User: The target is a PTS system IIA component of the Fru family, from Bacillota, possibly a single domain of the protein.

Target sequence: MISRKLIFIRQSFQNRLAVIDFIAAMADKAGMLHDQQKFIATVLDREADISTSIGYGIAIPHGKTDAVKEAFIAYVNVKEAFEWDNITKDRVKAIFLIGVPEKHTNKLHLKAISEISKKLINNSFREELFRCQTEKEAFKLLNSINKKL

Starting minibinder, 73 residues: SKEEALEELLKGLESGKLKIVSVQIGEGKWVEYKVDLSDPDSAYDALYKVARLLIANAEEDSVEIRMEFEEDQ

Backbone model:
């Protein structure tokens, strides 16, 4: 689910919508989406219900929709943290965006969220992740999550 | 451990029968989260809330989890 072509390091974004738009465009270009705009709408509708900020400057937005052709996890970090939402007022500097097809059971993206969260409990893992300077370094670290999925 | 608690929660959520998950950090109070079995998004909500709690309390080693399930027929 995590691929190097959907890892983006040292980016800059003003807000949550900008990040979701960027990742959706990249996922579409990578062949992961049937309908880019529907996917964006699904993710934003989910965010309106409950914030997906998980603390420590990290958010894990997601969308399960038939607009997704192939399941993916994208990772983005940013040079400067920005406010994720009005609910938590949390500022984020790293984003995991999960896209899964509607036809899949809930197991795949519940598993993805759980495996990411288990890694984030570990302070050493978080520090290592935030120190990554390249997409290759981030992929090497994040690929262990793929093995659990 | 917290990782084990998340794994137990995941298995409970995957069963489709989990109604309530309760978490205690250290000697603190139990925090209760309901899962609405009629709403698929409720499972994600519960997972995010528990994960956020565990991550926020990463320095505390003691965690207990309890789960209540809908009864089988």
């Amino acid at each position: 689910m995590i691929s190097r072509k959907l890892i983006f390091i040292r980016q800059s974004f003003q807000n949550r919508l900008a990040v979701i738009d960027f990742i959706a465009a990249m996922a579409d270009k990578a062949g992961m989406l049937h309908d880019q705009q529907k996917f964006i709408a699904t993710v934003l509708d989910r965010e309106a219900d409950i914030s997906t900020s998980i603390g420590y400057g990290i958010a894990i937005p997601h969308g399960k929709t038939d607009a997704v052709k192939e399941a993916f996890i994208a990772y983005v970090n940013v040079k400067e943290a920005f406010e994720w939402d009005n609910i938590t007022k949390d500022r984020v500097k790293a984003i995991f965006l999960i896209g899964v097809p509607e036809k899949h059971t809930n197991k795949l993206h519940l598993k993805a969220i759980s495996e990411i969260s288990k890694k984030l409990i570990n302070n050493s893992f978080r520090e290592e992740l935030f120190r990554c300077q390249t997409e290759k370094e981030a992929f090497k670290l994040l690929n262990s999550i793929n093995k659990k999925l | 451990s917290k990782e084990e608690a998340l794994e137990e929660l995941l298995k409970g959520l995957e069963s489709g029968k989990l109604k309530i998950v309760s978490v205690q950090i250290g000697e603190g109070k139990w925090v209760e989260y309901k899962v609405d079995l009629s709403d698929p998004d409720s499972a994600y909500d519960a997972l995010y809330k528990v994960a956020r709690l565990l991550i926020a309390n990463a320095e505390e080693d003691s965690v207990e989890i309890r789960m209540e399930f809908e009864e089988d027929q």

Where does the binder sit?

Advisor: The site combines a helical face of the target, including L110, I113, S114, K118 and I121, with the loop around I50 to Y56 and nearby R46 and H62. The binder's first helix lies along the helical face, while its second helix reaches across to the loop. All structures and effects described here are computational predictions, unconfirmed by experiment. Each step makes substitutions in the parent sequence, meaning the best binder so far.

User: What happens with E3M and L54Q?

Advisor: Predicted binding is greatly reduced. In the binder's first helix, E3 rests against target K118, which methionine only grazes. In the second, Q54 meets target I121 more closely than leucine does. Removing an acid near a lysine and pressing a polar amide against a hydrophobic residue could both be costly.

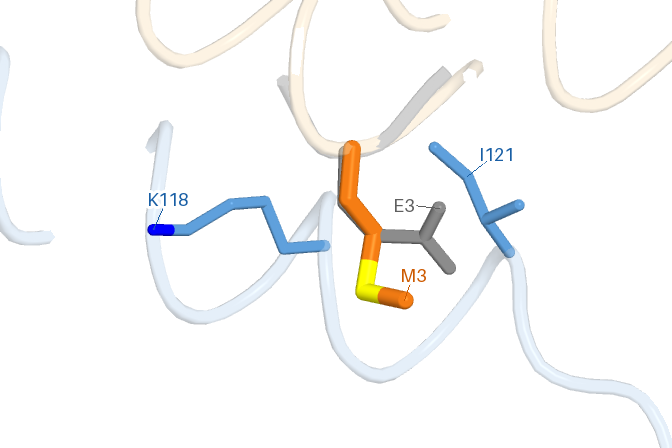
E3M beside target K118 and I121, with the old side chain gray, the new one orange and target residues blue. Dashes in these pictures mark polar contacts in a single prediction; some don't hold up in repeat predictions, and the text doesn't count them.

User: How about E7K with A51I?

Advisor: This variant is predicted to bind worse. Binder E7 forms a salt bridge with target K118, whereas lysine brings a like charge and hardly any contact. In the second helix, I51 reaches target I54 and S117, while binder I55 loses target L120 and I121. Either the charge reversal or the added bulk could be responsible.

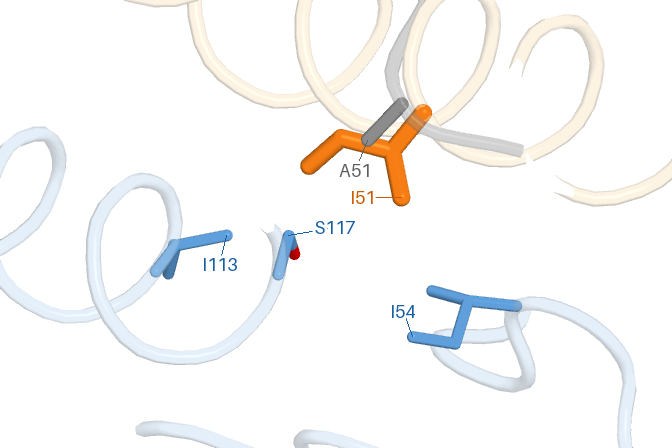
A51I with target I54, I113 and S117.

User: What do L47D and R52V do?

Advisor: The modelled interface deteriorates severely, and the binder can no longer be placed reliably. In the parent sequence, L47 lies against target L110 and I113, while R52 hydrogen-bonds to the target S53 backbone, touches I54 and pairs with D90. Aspartate would put a charge on a hydrophobic patch, and valine cannot make arginine's polar contacts.

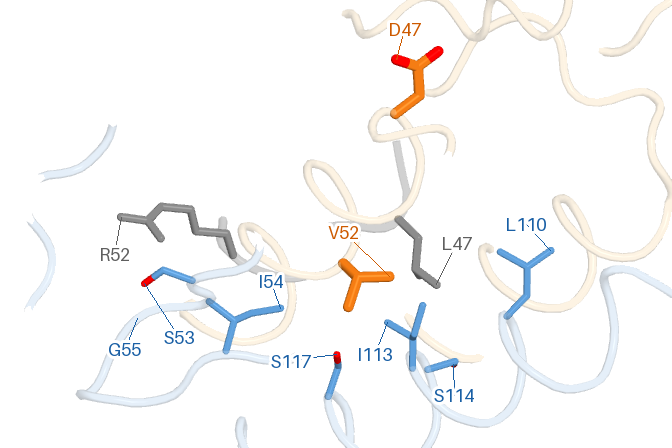
L47D and R52V laid onto the earlier design's pose, with target S53, I54, L110 and I113.

User: And L13R together with R52V?

Advisor: Predicted binding is sharply reduced, again without a dependable pose. Binder L13, in the first helix, only brushes target L110. Sharing R52V with the previous step suggests that the arginine's hold on the target loop matters, although neither step isolates it.

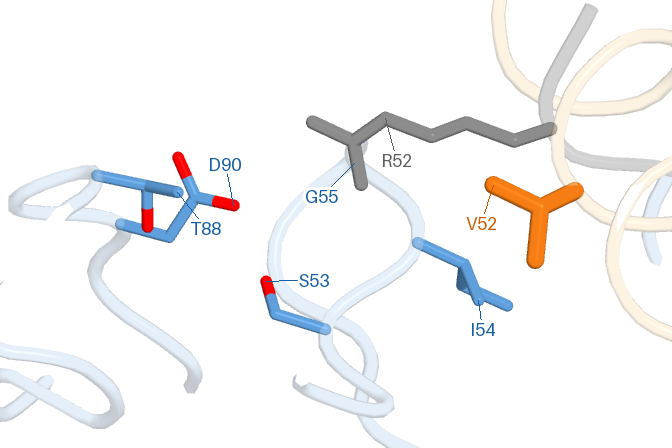
R52V near target S53, I54 and D90.

User: What comes of E7Q and L47I?

Advisor: The modelled interface deteriorates. Binder Q7 has a hydrogen bond to target K118 in place of the salt bridge, plausibly a weaker attraction. Binder I47 keeps target L110 and I113 and adds S114, so its contacts show no obvious penalty.

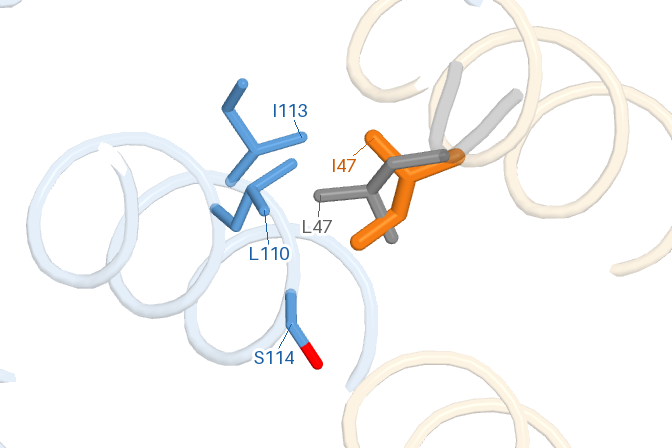
L47I against target L110, I113 and S114.

User: What about Y44S and D45N?

Advisor: The modelled interface improves greatly, and this becomes the parent sequence. Both positions lie in the binder's second helix. Y44 touches target H62, H109 and L110 and hydrogen-bonds to N106 and H109; serine gives these up for a hydrogen bond to target R46. Binder N45 keeps the contact with target I50 and adds hydrogen bonds to R46 and D49. Binder Y48 also loses target I54 but gains I50 and a hydrogen bond to H62.

A smaller residue may let the helix settle differently, and the neutral amide probably suits target D49 better than an acid does. Their separate shares are unknown.

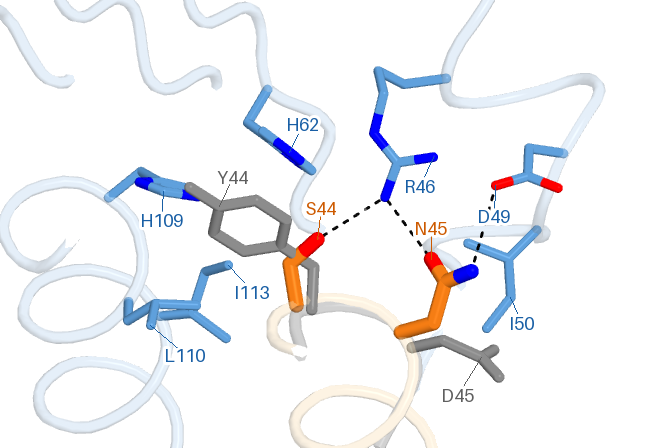
Y44S and D45N among target R46, D49, I50, H62 and H109.

User: How do K49M and I55F fare?

Advisor: Predicted binding is improved, so both join the parent sequence. Binder M49 touches target I50 as lysine does, but without a charge. Further along the second helix, F55 retains isoleucine's contacts with target I54, Y56, L120 and I121 and adds S117. The ring may fill this largely hydrophobic pocket more completely, though methionine could also contribute.

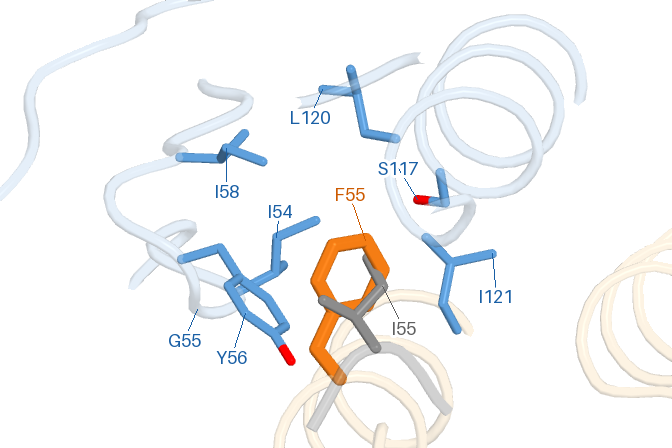
I55F amid target I54, Y56, S117, L120 and I121.

User: What is the effect of R52W and A58V?

Advisor: The design is predicted to bind far worse. In the parent sequence, R52 now hydrogen-bonds to the backbone of target S51 and S53, and tryptophan offers only contact with target I54. Position 58, in a binder loop, touches target Y56 either way, making the lost hydrogen bonds the likelier cause.

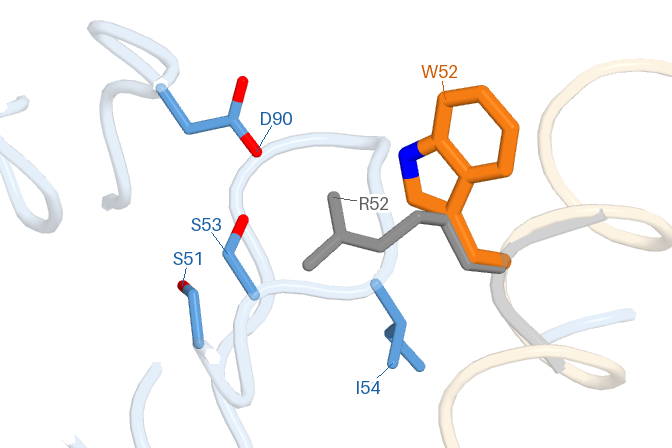
R52W beside target S51, S53, I54 and D90.

User: And K2Q with L10F?

Advisor: Predicted binding is essentially unchanged, and the parent sequence stays. Both first-helix positions keep their partners: target I121 for Q2, and target L110, K111 and S114 for F10. There appears to be room for a ring here, with no evident benefit.

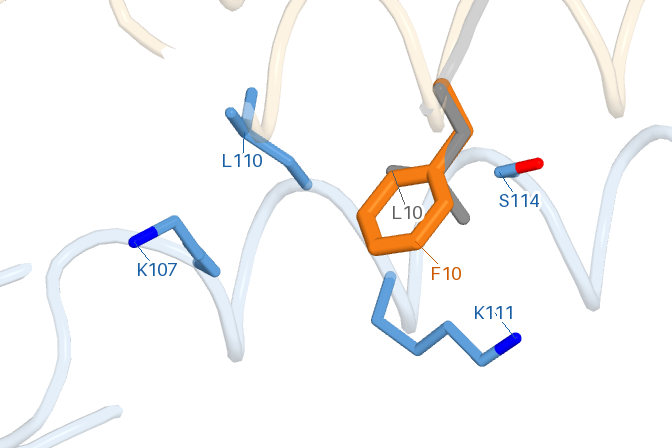
L10F with target K107, L110, K111 and S114.

User: What happens with L6V and L10I?

Advisor: The modelled interface deteriorates markedly. Binder L6 contacts target S117 and K118, while valine contacts S114 and K118. Binder I10 keeps target L110 but loses K111 and S114. Both new side chains branch close to the backbone, which may limit their reach and suit the helix less well than leucine.

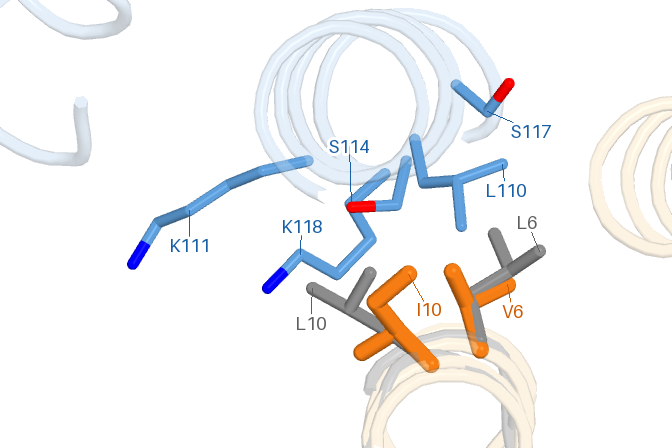
L10I and L6V facing target L110, K111, S114, S117 and K118.

User: How about L47M and A51L?

Advisor: Predicted binding is reduced. Binder L47 nestles against target L110, I113 and S114, all of which methionine merely skims. Binder L51 presses on target I54 and S117, which alanine scarcely reaches. Looser packing at 47 may outweigh that gain, or the larger residue at 51 may itself disturb the fit.

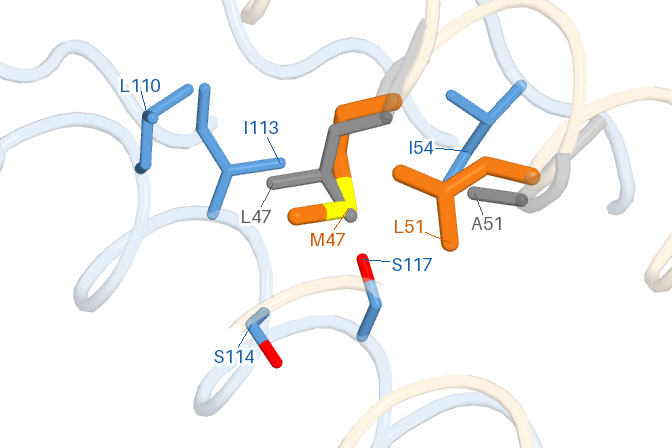
L47M and A51L with target I54, L110, I113, S114 and S117.

User: What do S44D and E71K do?

Advisor: This variant is predicted to bind worse. Binder D44 replaces serine's hydrogen bond to target R46 with a salt bridge, hydrogen-bonds to target H62 and touches H109. Binder loop position 71 has no stable target contact in either form. The contacts do not readily explain the result, although binder R52 loses its bond to the target S51 backbone.

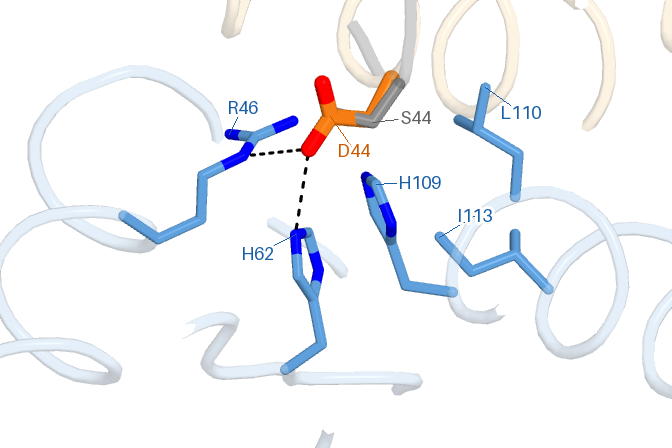
S44D near target R46, H62 and H109.

User: And E14Y with D41Y?

Advisor: The modelled interface deteriorates. Binder Y14 still touches target K107, but trades a backbone hydrogen bond with it for a bond to the target N106 backbone. In the second helix, Y41 touches target R46 and D49 and hydrogen-bonds to target D45, but lacks aspartate's salt bridge to R46. The new contacts may not repay that lost charge pair.

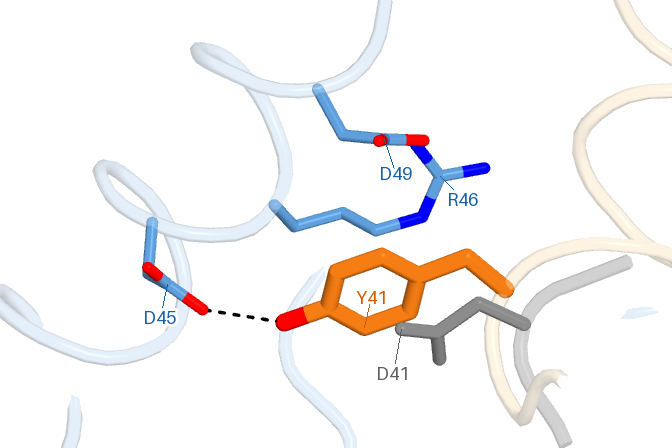
D41Y beside target D45, R46 and D49.

User: What comes of Y48L and R52Y?

Advisor: Predicted binding is greatly reduced. Binder Y48 sits among target I50, T52, I60, H62 and I113, hydrogen-bonding to H62 and the I60 backbone. Leucine keeps only T52 and I113. Binder Y52 touches target I54 but loses arginine's bonds to the loop backbone. Both substitutions remove polar anchors, so either could account for the decline.

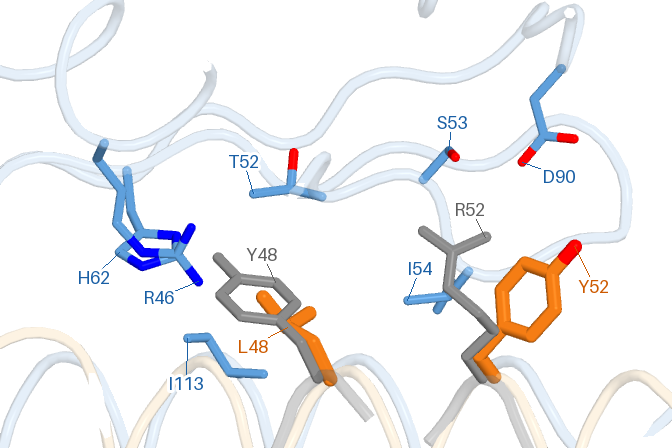
Y48L and R52Y with target T52, S53, I54, H62 and I113.

User: How do F55L and E64S fare?

Advisor: The design is predicted to bind worse. Binder L55 retains target I54, Y56 and I121 but loses S117 and L120. Position 64, on a binder strand, makes no lasting target contact before or after, which points to a less completely filled pocket at 55.

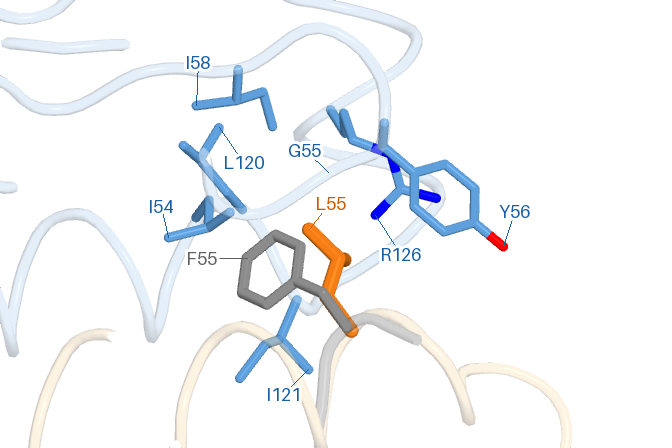
F55L amid target I54, Y56, L120 and I121.

User: What about E7D with A51I?

Advisor: Predicted binding is about the same, so neither is carried forward. Binder D7 preserves the salt bridge to target K118 and remains near E115. Binder I51 gains closer contact with target I54 and S117, while the first helix loses some packing. Since A51I is tolerated here, charge reversal looks the likelier problem in the earlier step with E7K.

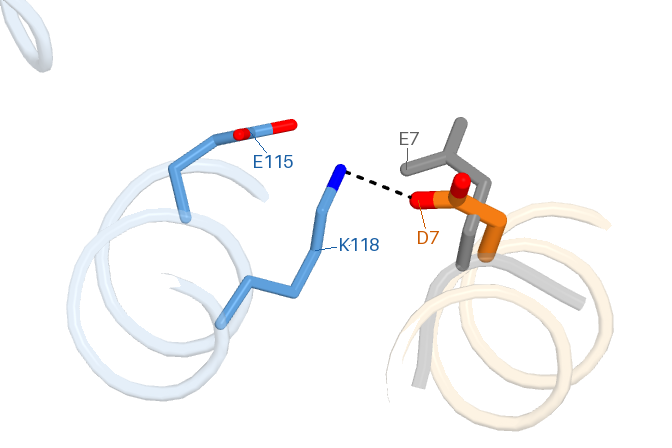
E7D beside target E115 and K118.

User: Which design is best overall, and what does this target want from a binder?

Advisor: The best design carries Y44S, D45N, K49M and I55F. It is predicted to bind far better than the start, with a confidently modelled interface.

Final sequence: SKEEALEELLKGLESGKLKIVSVQIGEGKWVEYKVDLSDPDSASNALYMVARLLFANAEEDSVEIRMEFEEDQ

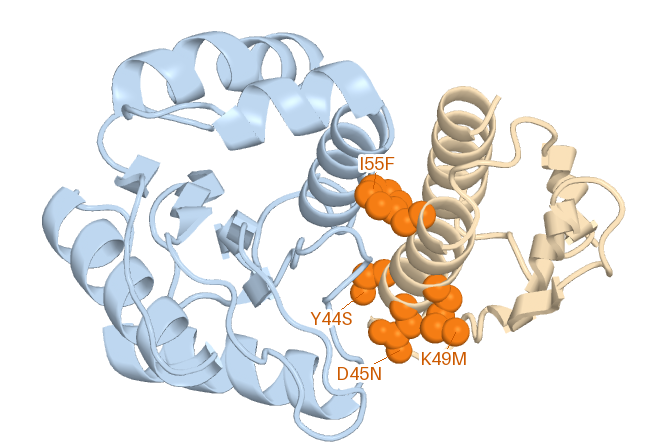
The whole final complex, with the target pale blue, the binder pale orange and side chains that differ from the start as orange spheres.

Because substitutions come in pairs, preferences at single positions are inferences. In the binder's second helix, the predictions favor tyrosine at 48 to bond with target I60 and H62, arginine at 52 for the target loop backbone, leucine at 47 against target L110 and I113, and phenylalanine at 55 in the hydrophobic pocket. Near target R46 and D49, they favor aspartate at 41 with small, neutral, polar residues at 44 and 45, and methionine at 49 suits target I50. In the first helix, they favor leucine at 6, leucine or phenylalanine at 10, and an acid at 7 to pair with target K118.

The predictions argue against removing the binder's salt bridges at 7 and 41, putting a charge at 47, using beta-branched residues at 6 and 10 together, or giving up the hydrogen bonds of 48 and 52 for hydrophobic contact alone.